Client: The target is an ATPase from Clostridium.

Target sequence: MKVIKRDGEVENFEISKIKVSIMKASDDIDEPLNKGDISSIGDIVEEFIKKNYRDSIKSSEIHDIVVNILEKNAFKNIAKAYDRTYDKAIR

Starting minibinder: SRLSPEQRARADELLAQAREARARGDDEAEARAVAELLAVHLDSFTGDEPVEDYMVYQSIRQGVKSGRLTGAEALRLVQEQEDRVAAAQ

In silico complex, binder last:
């Protein structure tokens, strides 16, 4: 599975990168996720992506998936924070 | 984790601030500088390292912010974590 970044760069899909991005967002608003919550969210995101995408996924698609999953799992403030950090380009 | 040159420069500034605060006995300023230093380390993560390593730095930073850890204790714990990660390579 490959991730196509906004600048056209291609890299391997790594769920740990998504988890770190989510944790950074939660820390930014001082609402840290516990280990169980980040593990559960990560499993849901990874399972959804692997089920619905075969060869590649755009980073914009990952972003929208993560926002939706966070909102549906009662992490709406973290979803908002995550949404803001994506707009600044992921580093 | 590896710091960018910009992050390295900021970390060095914060370490200097922590040392200056310690030298004048300002524990609050030392703790604040160390908490910001930890935030630089947390920000440096890209996900190439285990999520568990991120959570160690996060726990140390929360300990400083809550007052459970002094700045000096937190710096020791950061060094222990860096040593453990280096030994695992």
């Amino acid at each position: 599975m490959k991730v196509i970044k906004r600048d056209g760069e291609v890299e391997n899909f790594e769920i740990s990168k998504i988890k770190v991005s989510i944790m950074k967002a939660s820390d930014d608003i001082d609402e840290p996720l516990n280990k169980g919550d980040i593990s559960s969210i990560g499993d849901i995101v990874e399972e959804f992506i692997k089920k619905n995408y075969r060869d590649s996924i755009k980073s914009s698609e990952i972003h929208d998936i993560v926002v939706n999953i966070l909102e549906k799992n009662a992490f709406k403030n973290i979803a908002k924070a995550y949404d803001r950090t994506y707009d600044k380009a992921i580093r | 984790s590896r710091l960018s040159p910009e992050q390295r420069a900021r970390a060095d500034e914060l370490l200097a601030q922590a040392r200056e605060a310690r030298a004048r006995g300002d524990d609050e300023a030392e703790a604040r500088a160390v908490a910001e230093l930890l935030a630089v380390h947390l920000d440096s993560f890209t996900g190439d390292e285990p999520v568990e390593d991120y959570m160690v730095y996060q726990s140390i930073r929360q300990g400083v912010k809550s007052g459970r850890l002094t700045g000096a204790e937190a710096l020791r714990l950061v060094q222990e974590q860096e040593d453990r990660v280096a030994a695992a390579q």

Consultant: All the structures and binding outcomes here come from computation, not measurement.

Client: What does the first step, F45W/Q58R, do for the binder?

Consultant: It outperforms the start by a wide margin in silico. In a binder loop, F45 has a backbone hydrogen bond with target K24, whereas the larger W45 lies against target S16, K17 and V20. On binder helix 3, Q58 touches and hydrogen-bonds to target D27. The longer, positive R58 forms a salt bridge there, rests against target M23 and hydrogen-bonds to the backbone of target L33.

Elsewhere, binder M55 gains contact with target M23, while binder D43, G47 and D48 lose their polar links to target K24, S16 and K17, respectively. The mutations arrive together, so neither can take sole credit. Both carry forward in the incumbent, the best design so far.

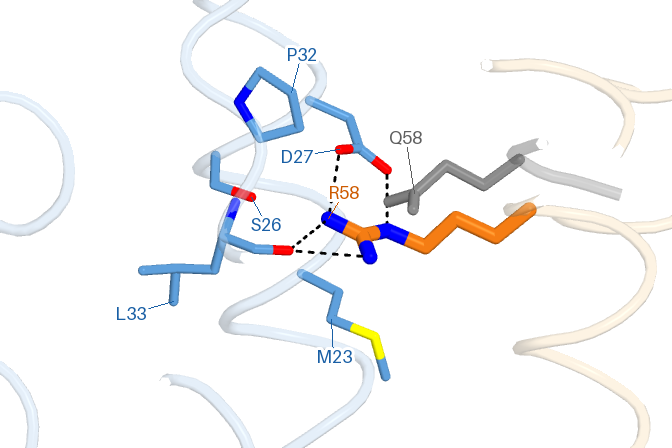
Q58R near target M23, S26, D27, P32 and L33, with the old side chain gray, the new one orange and target residues blue. Here and below, any dashes link polar atoms that lie close in one sampled model; the text follows the consensus of the predictions, so the two can differ.

Client: What about A35L, in helix 2?

Consultant: It is computed to be favorable and joins the incumbent. Neither alanine nor leucine here touches the target consistently, although binder R61 gains a salt bridge with target D27. The effect may be indirect; local contacts don't explain it.

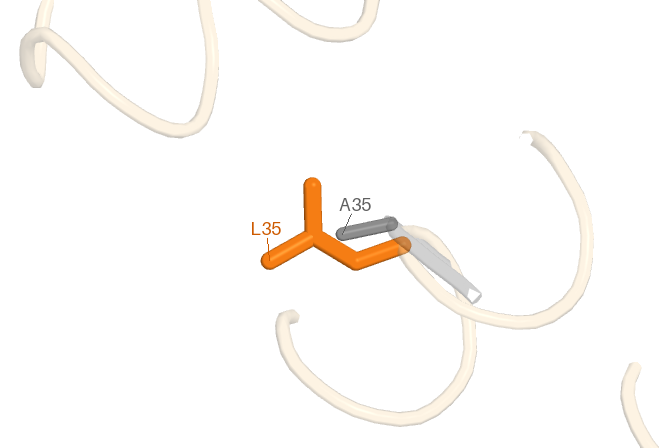
A35L, with no target residue near enough to draw.

Client: And V51I, in helix 3?

Consultant: This outperforms the incumbent in silico and is kept. Valine only grazes target S16, V20 and M23. Isoleucine, one carbon larger, settles against them and reaches target K19 too, probably filling this partly hydrophobic patch more snugly.

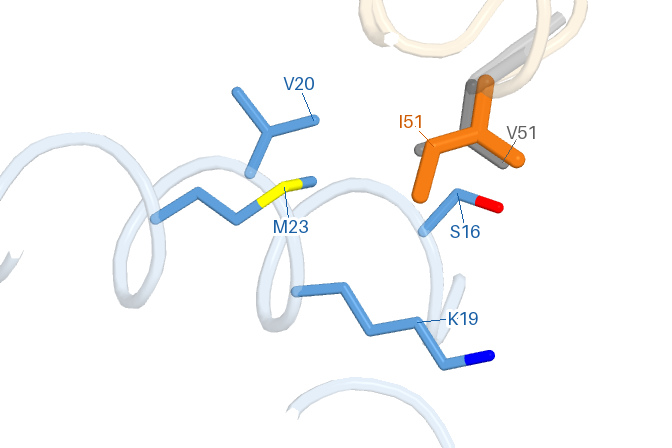
V51I beside target S16, K19, V20 and M23.

Client: With those mutations in place, how does R58A fare?

Consultant: It underperforms heavily in silico. Alanine has neither the charge to pair with target D27 nor arginine's reach toward target M23 and L33, which may be why no reliable bound arrangement emerges. The incumbent stands.

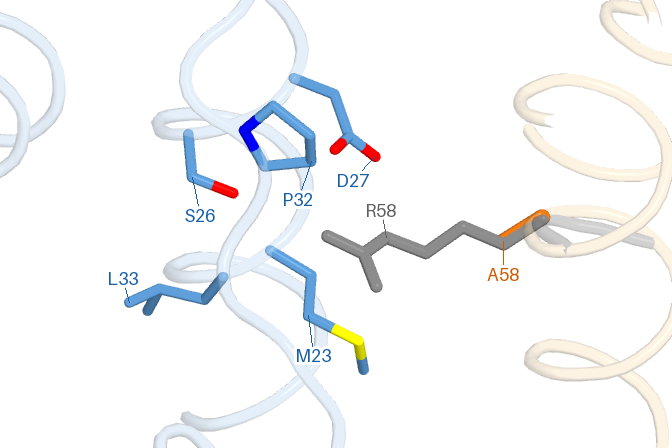
R58A overlaid on the incumbent's pose, with target M23, S26, D27, P32 and L33.

Client: What if the charge is reversed, with R58E?

Consultant: That is computed to be strongly unfavorable, so R58 stays. The binder cannot be placed with confidence. In the incumbent's arrangement, glutamate would face the acidic target D27, presumably turning attraction into repulsion.

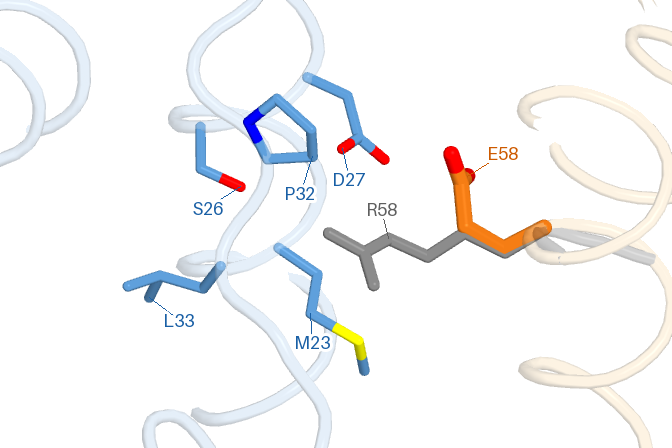
R58E overlaid on the incumbent's pose, near target M23, S26, D27, P32 and L33.

Client: How about Y54D, also in helix 3?

Consultant: In silico it greatly underperforms the incumbent and is dropped. The tyrosine lies across target V20, M23 and K24, whose nonpolar portions suit an aromatic ring. A short, charged aspartate likely cannot cover that surface, and the variant's placement is uncertain.

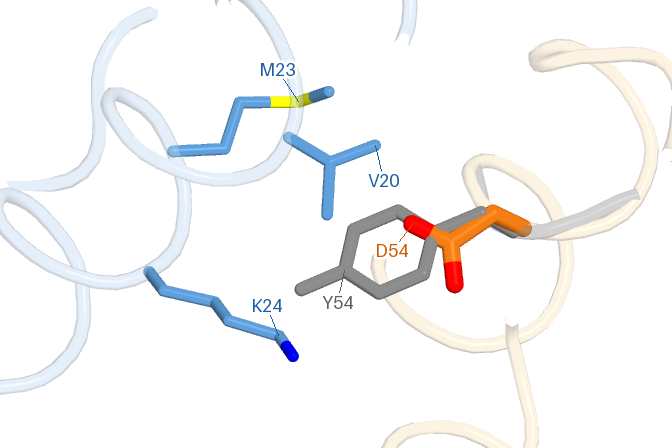
Y54D superimposed on the incumbent's pose, with target V20, M23 and K24.

Client: What does R58V give?

Consultant: A large computed penalty, leaving the incumbent unchanged. No dependable complex is predicted. Valine's hydrophobicity might suit target M23, but its short side chain cannot replace arginine's bonds to target D27 and the L33 backbone.

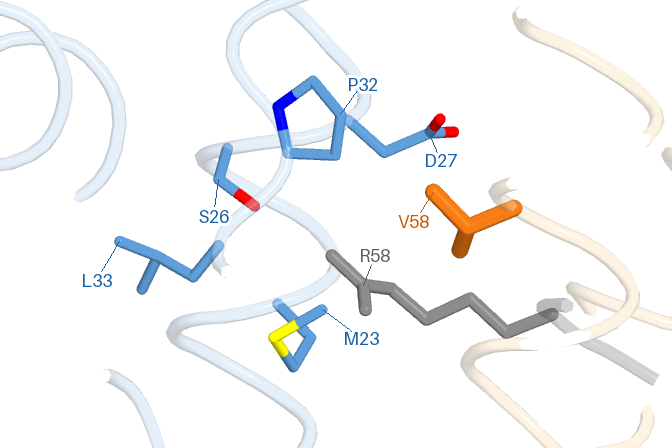
R58V beside target M23, S26, D27, P32 and L33.

Client: And the mutation I51H?

Consultant: It is computed to be highly unfavorable, and I51 remains. Histidine hydrogen-bonds to target S16 and still touches S16 and K19, but gives up isoleucine's contact with target V20 and M23. Binder K65 also loses its salt bridge to target D30. The new hydrogen bond apparently cannot repay those losses.

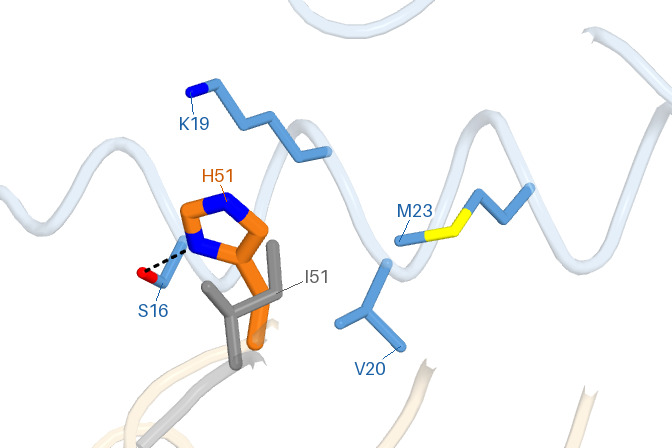
I51H with target S16, K19, V20 and M23.

Client: What happens with Y54E?

Consultant: The variant underperforms severely in silico, so tyrosine is retained. As with aspartate, there is no trustworthy placement. Glutamate is longer and could in principle pair with target K24, but that seems no substitute for a ring covering target V20 and M23.

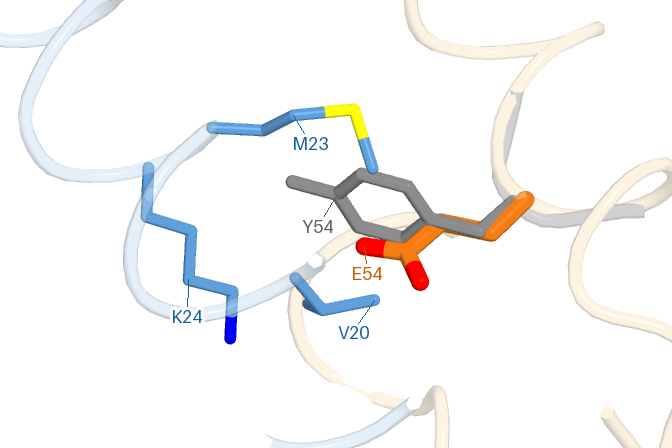
Y54E laid over the incumbent's pose, with target V20, M23 and K24.

Client: How does R58M compare?

Consultant: It is computed to be very unfavorable and is set aside. The complex is left poorly defined. Methionine is long and flexible, so it might mimic arginine's contact with target M23, but it has no charge or side-chain hydrogen-bond donor for target D27 and L33. Length alone appears insufficient.

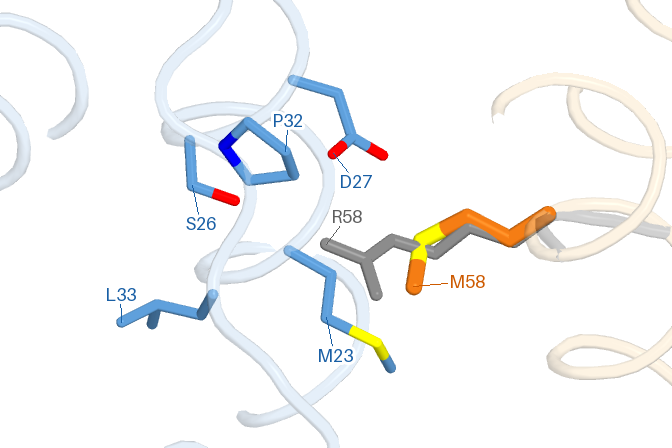
R58M laid over the incumbent's pose, with target M23, S26, D27, P32 and L33.

Client: What about Y54F/R58T in a single step?

Consultant: Together they underperform by a long way in silico, and neither is kept. No convincing arrangement is found. Phenylalanine preserves the ring that meets target V20, M23 and K24, while threonine removes the charge facing target D27. The other results at binder position 58 make threonine the likelier cause, but the effect of Y54F alone is unknown.

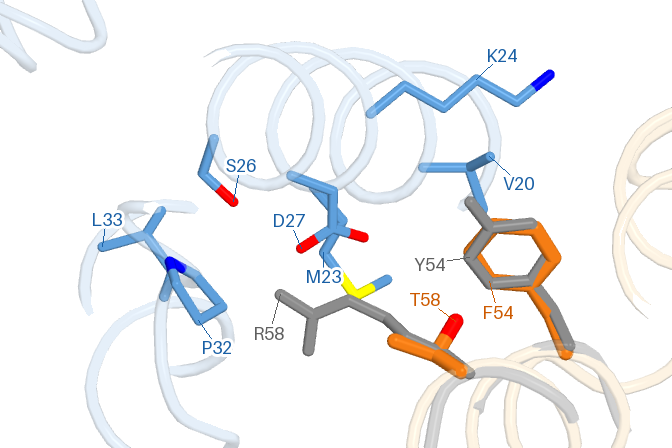
Y54F/R58T overlaid on the incumbent's pose, with target V20, M23, K24, S26, D27, P32 and L33.

Client: And R58G?

Consultant: The computed effect is sharply unfavorable, so the incumbent holds. Where the variant would sit is unclear. Glycine removes the whole side chain that engages target M23, D27 and L33, and its flexibility may also loosen binder helix 3.

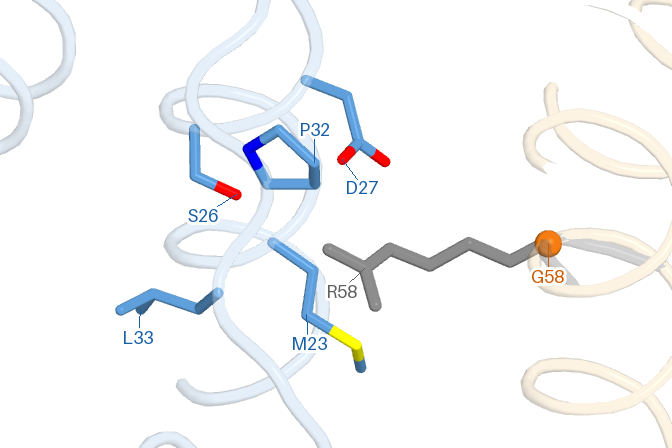
R58G superimposed on the incumbent's pose, with target M23, S26, D27, P32 and L33.

Client: What comes of I51L/R58H?

Consultant: This pair greatly underperforms in silico and is discarded. Leucine touches only target S16, losing K19, V20 and M23, which suggests that branching matters even at equal size. Histidine still meets target M23 and hydrogen-bonds to D27, but the salt bridge and the link to the L33 backbone are gone. Both positions lose contacts, so the cost cannot be assigned to just one.

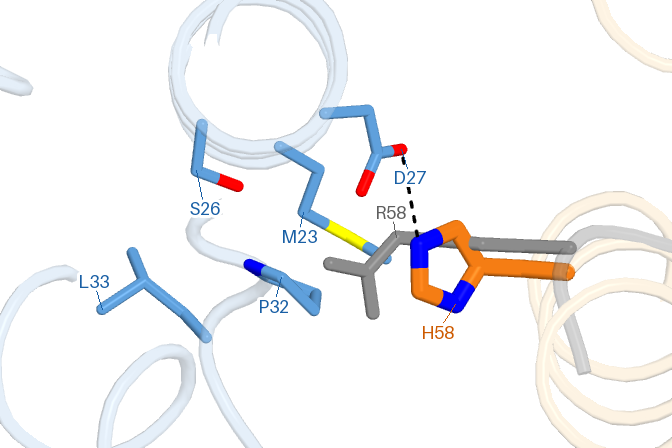
R58H among target M23, S26, D27, P32 and L33.

Client: How does I51Y/R58Q do?

Consultant: It is computed to be deeply unfavorable, and the incumbent remains. The prediction offers no reliable contacts to inspect. Tyrosine may be too bulky for isoleucine's place against target V20 and M23, while returning to glutamine forfeits the salt bridge with target D27. The starting design does have a modelled interface with Q58, but this step doesn't separate the mutations.

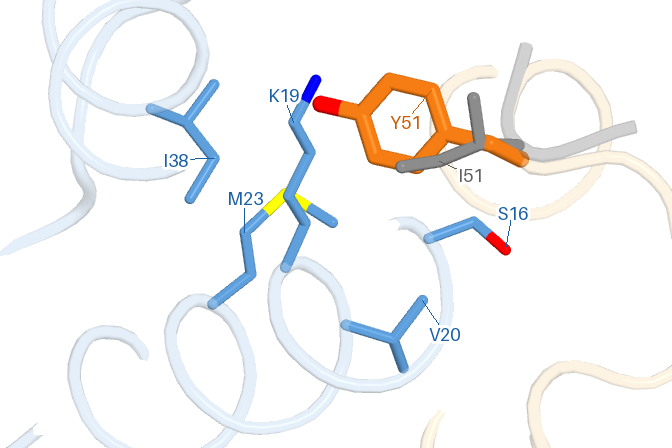
I51Y near target S16, K19, V20, M23 and I38.

Client: And I51Q by itself?

Consultant: In silico it underperforms substantially, so isoleucine stays. Like histidine at this position, glutamine keeps contact with target S16 and K19 but loses V20 and M23. A polar side chain seems to serve the patch's polar edge while neglecting its hydrophobic part.

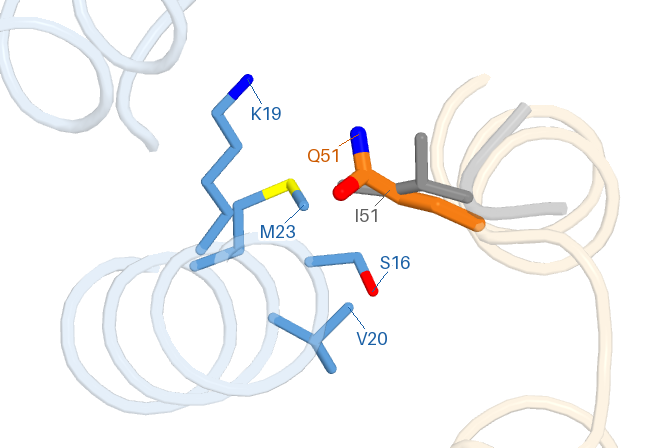
I51Q beside target S16, K19, V20 and M23.

Client: What does W45D do in the loop?

Consultant: It is computed to be strongly unfavorable and is not adopted. Tryptophan rests against target S16, K17 and V20, whereas aspartate makes no lasting contact, despite the positive K17. The binder shifts, and its R58 loses contact with target M23. Binder S4 and E6 now touch target A89 and K88, respectively, and binder E36 forms a salt bridge with target K24. These gains apparently don't compensate, suggesting that the broad ring helps hold the binder in position.

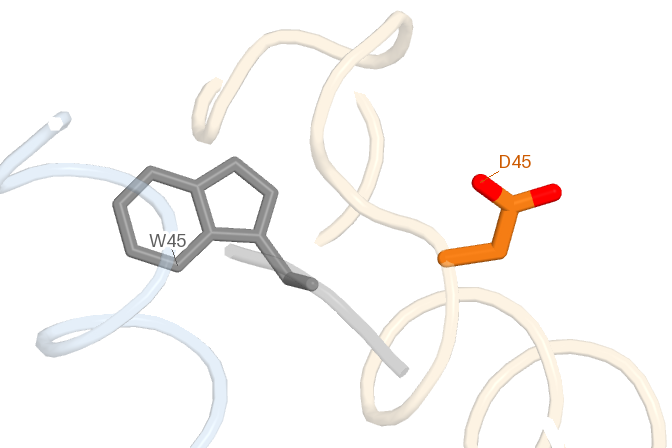
W45D, with the old binder laid onto the new pose and no target residue near enough to draw.

Client: Which design is best overall?

Consultant: The one carrying A35L/F45W/V51I/Q58R. It far outperforms the start in silico, and its interface is predicted with confidence.

Final sequence: SRLSPEQRARADELLAQAREARARGDDEAEARAVLELLAVHLDSWTGDEPIEDYMVYRSIRQGVKSGRLTGAEALRLVQEQEDRVAAAQ

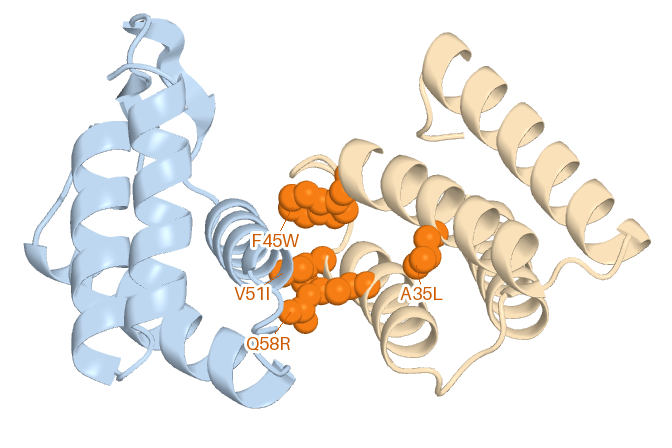
The whole final complex, with the target pale blue, the binder pale orange and side chains that differ from the start as orange spheres.

Client: So what does this target want from a binder?

Consultant: The predictions favor hydrophobic cover over target V20 and M23, with positive charge facing target D27 and D30. On the binder, the cover comes from a large aromatic residue, W45, a snug branched one, I51, and the ring of Y54, with M55 lying against target M23 and K35. Binder position 58 favors arginine, which combines reach, a salt bridge to target D27 and a hydrogen bond to the target L33 backbone. Binder R61 and K65 add salt bridges to target D27 and D30, though their importance, like that of M55, is not tested by mutation. Binder L35 is favored without any steady target contact.

The predictions argue against acidic residues at binder positions 45 and 54, polar ones at 51, and shorter, neutral or acidic replacements for R58.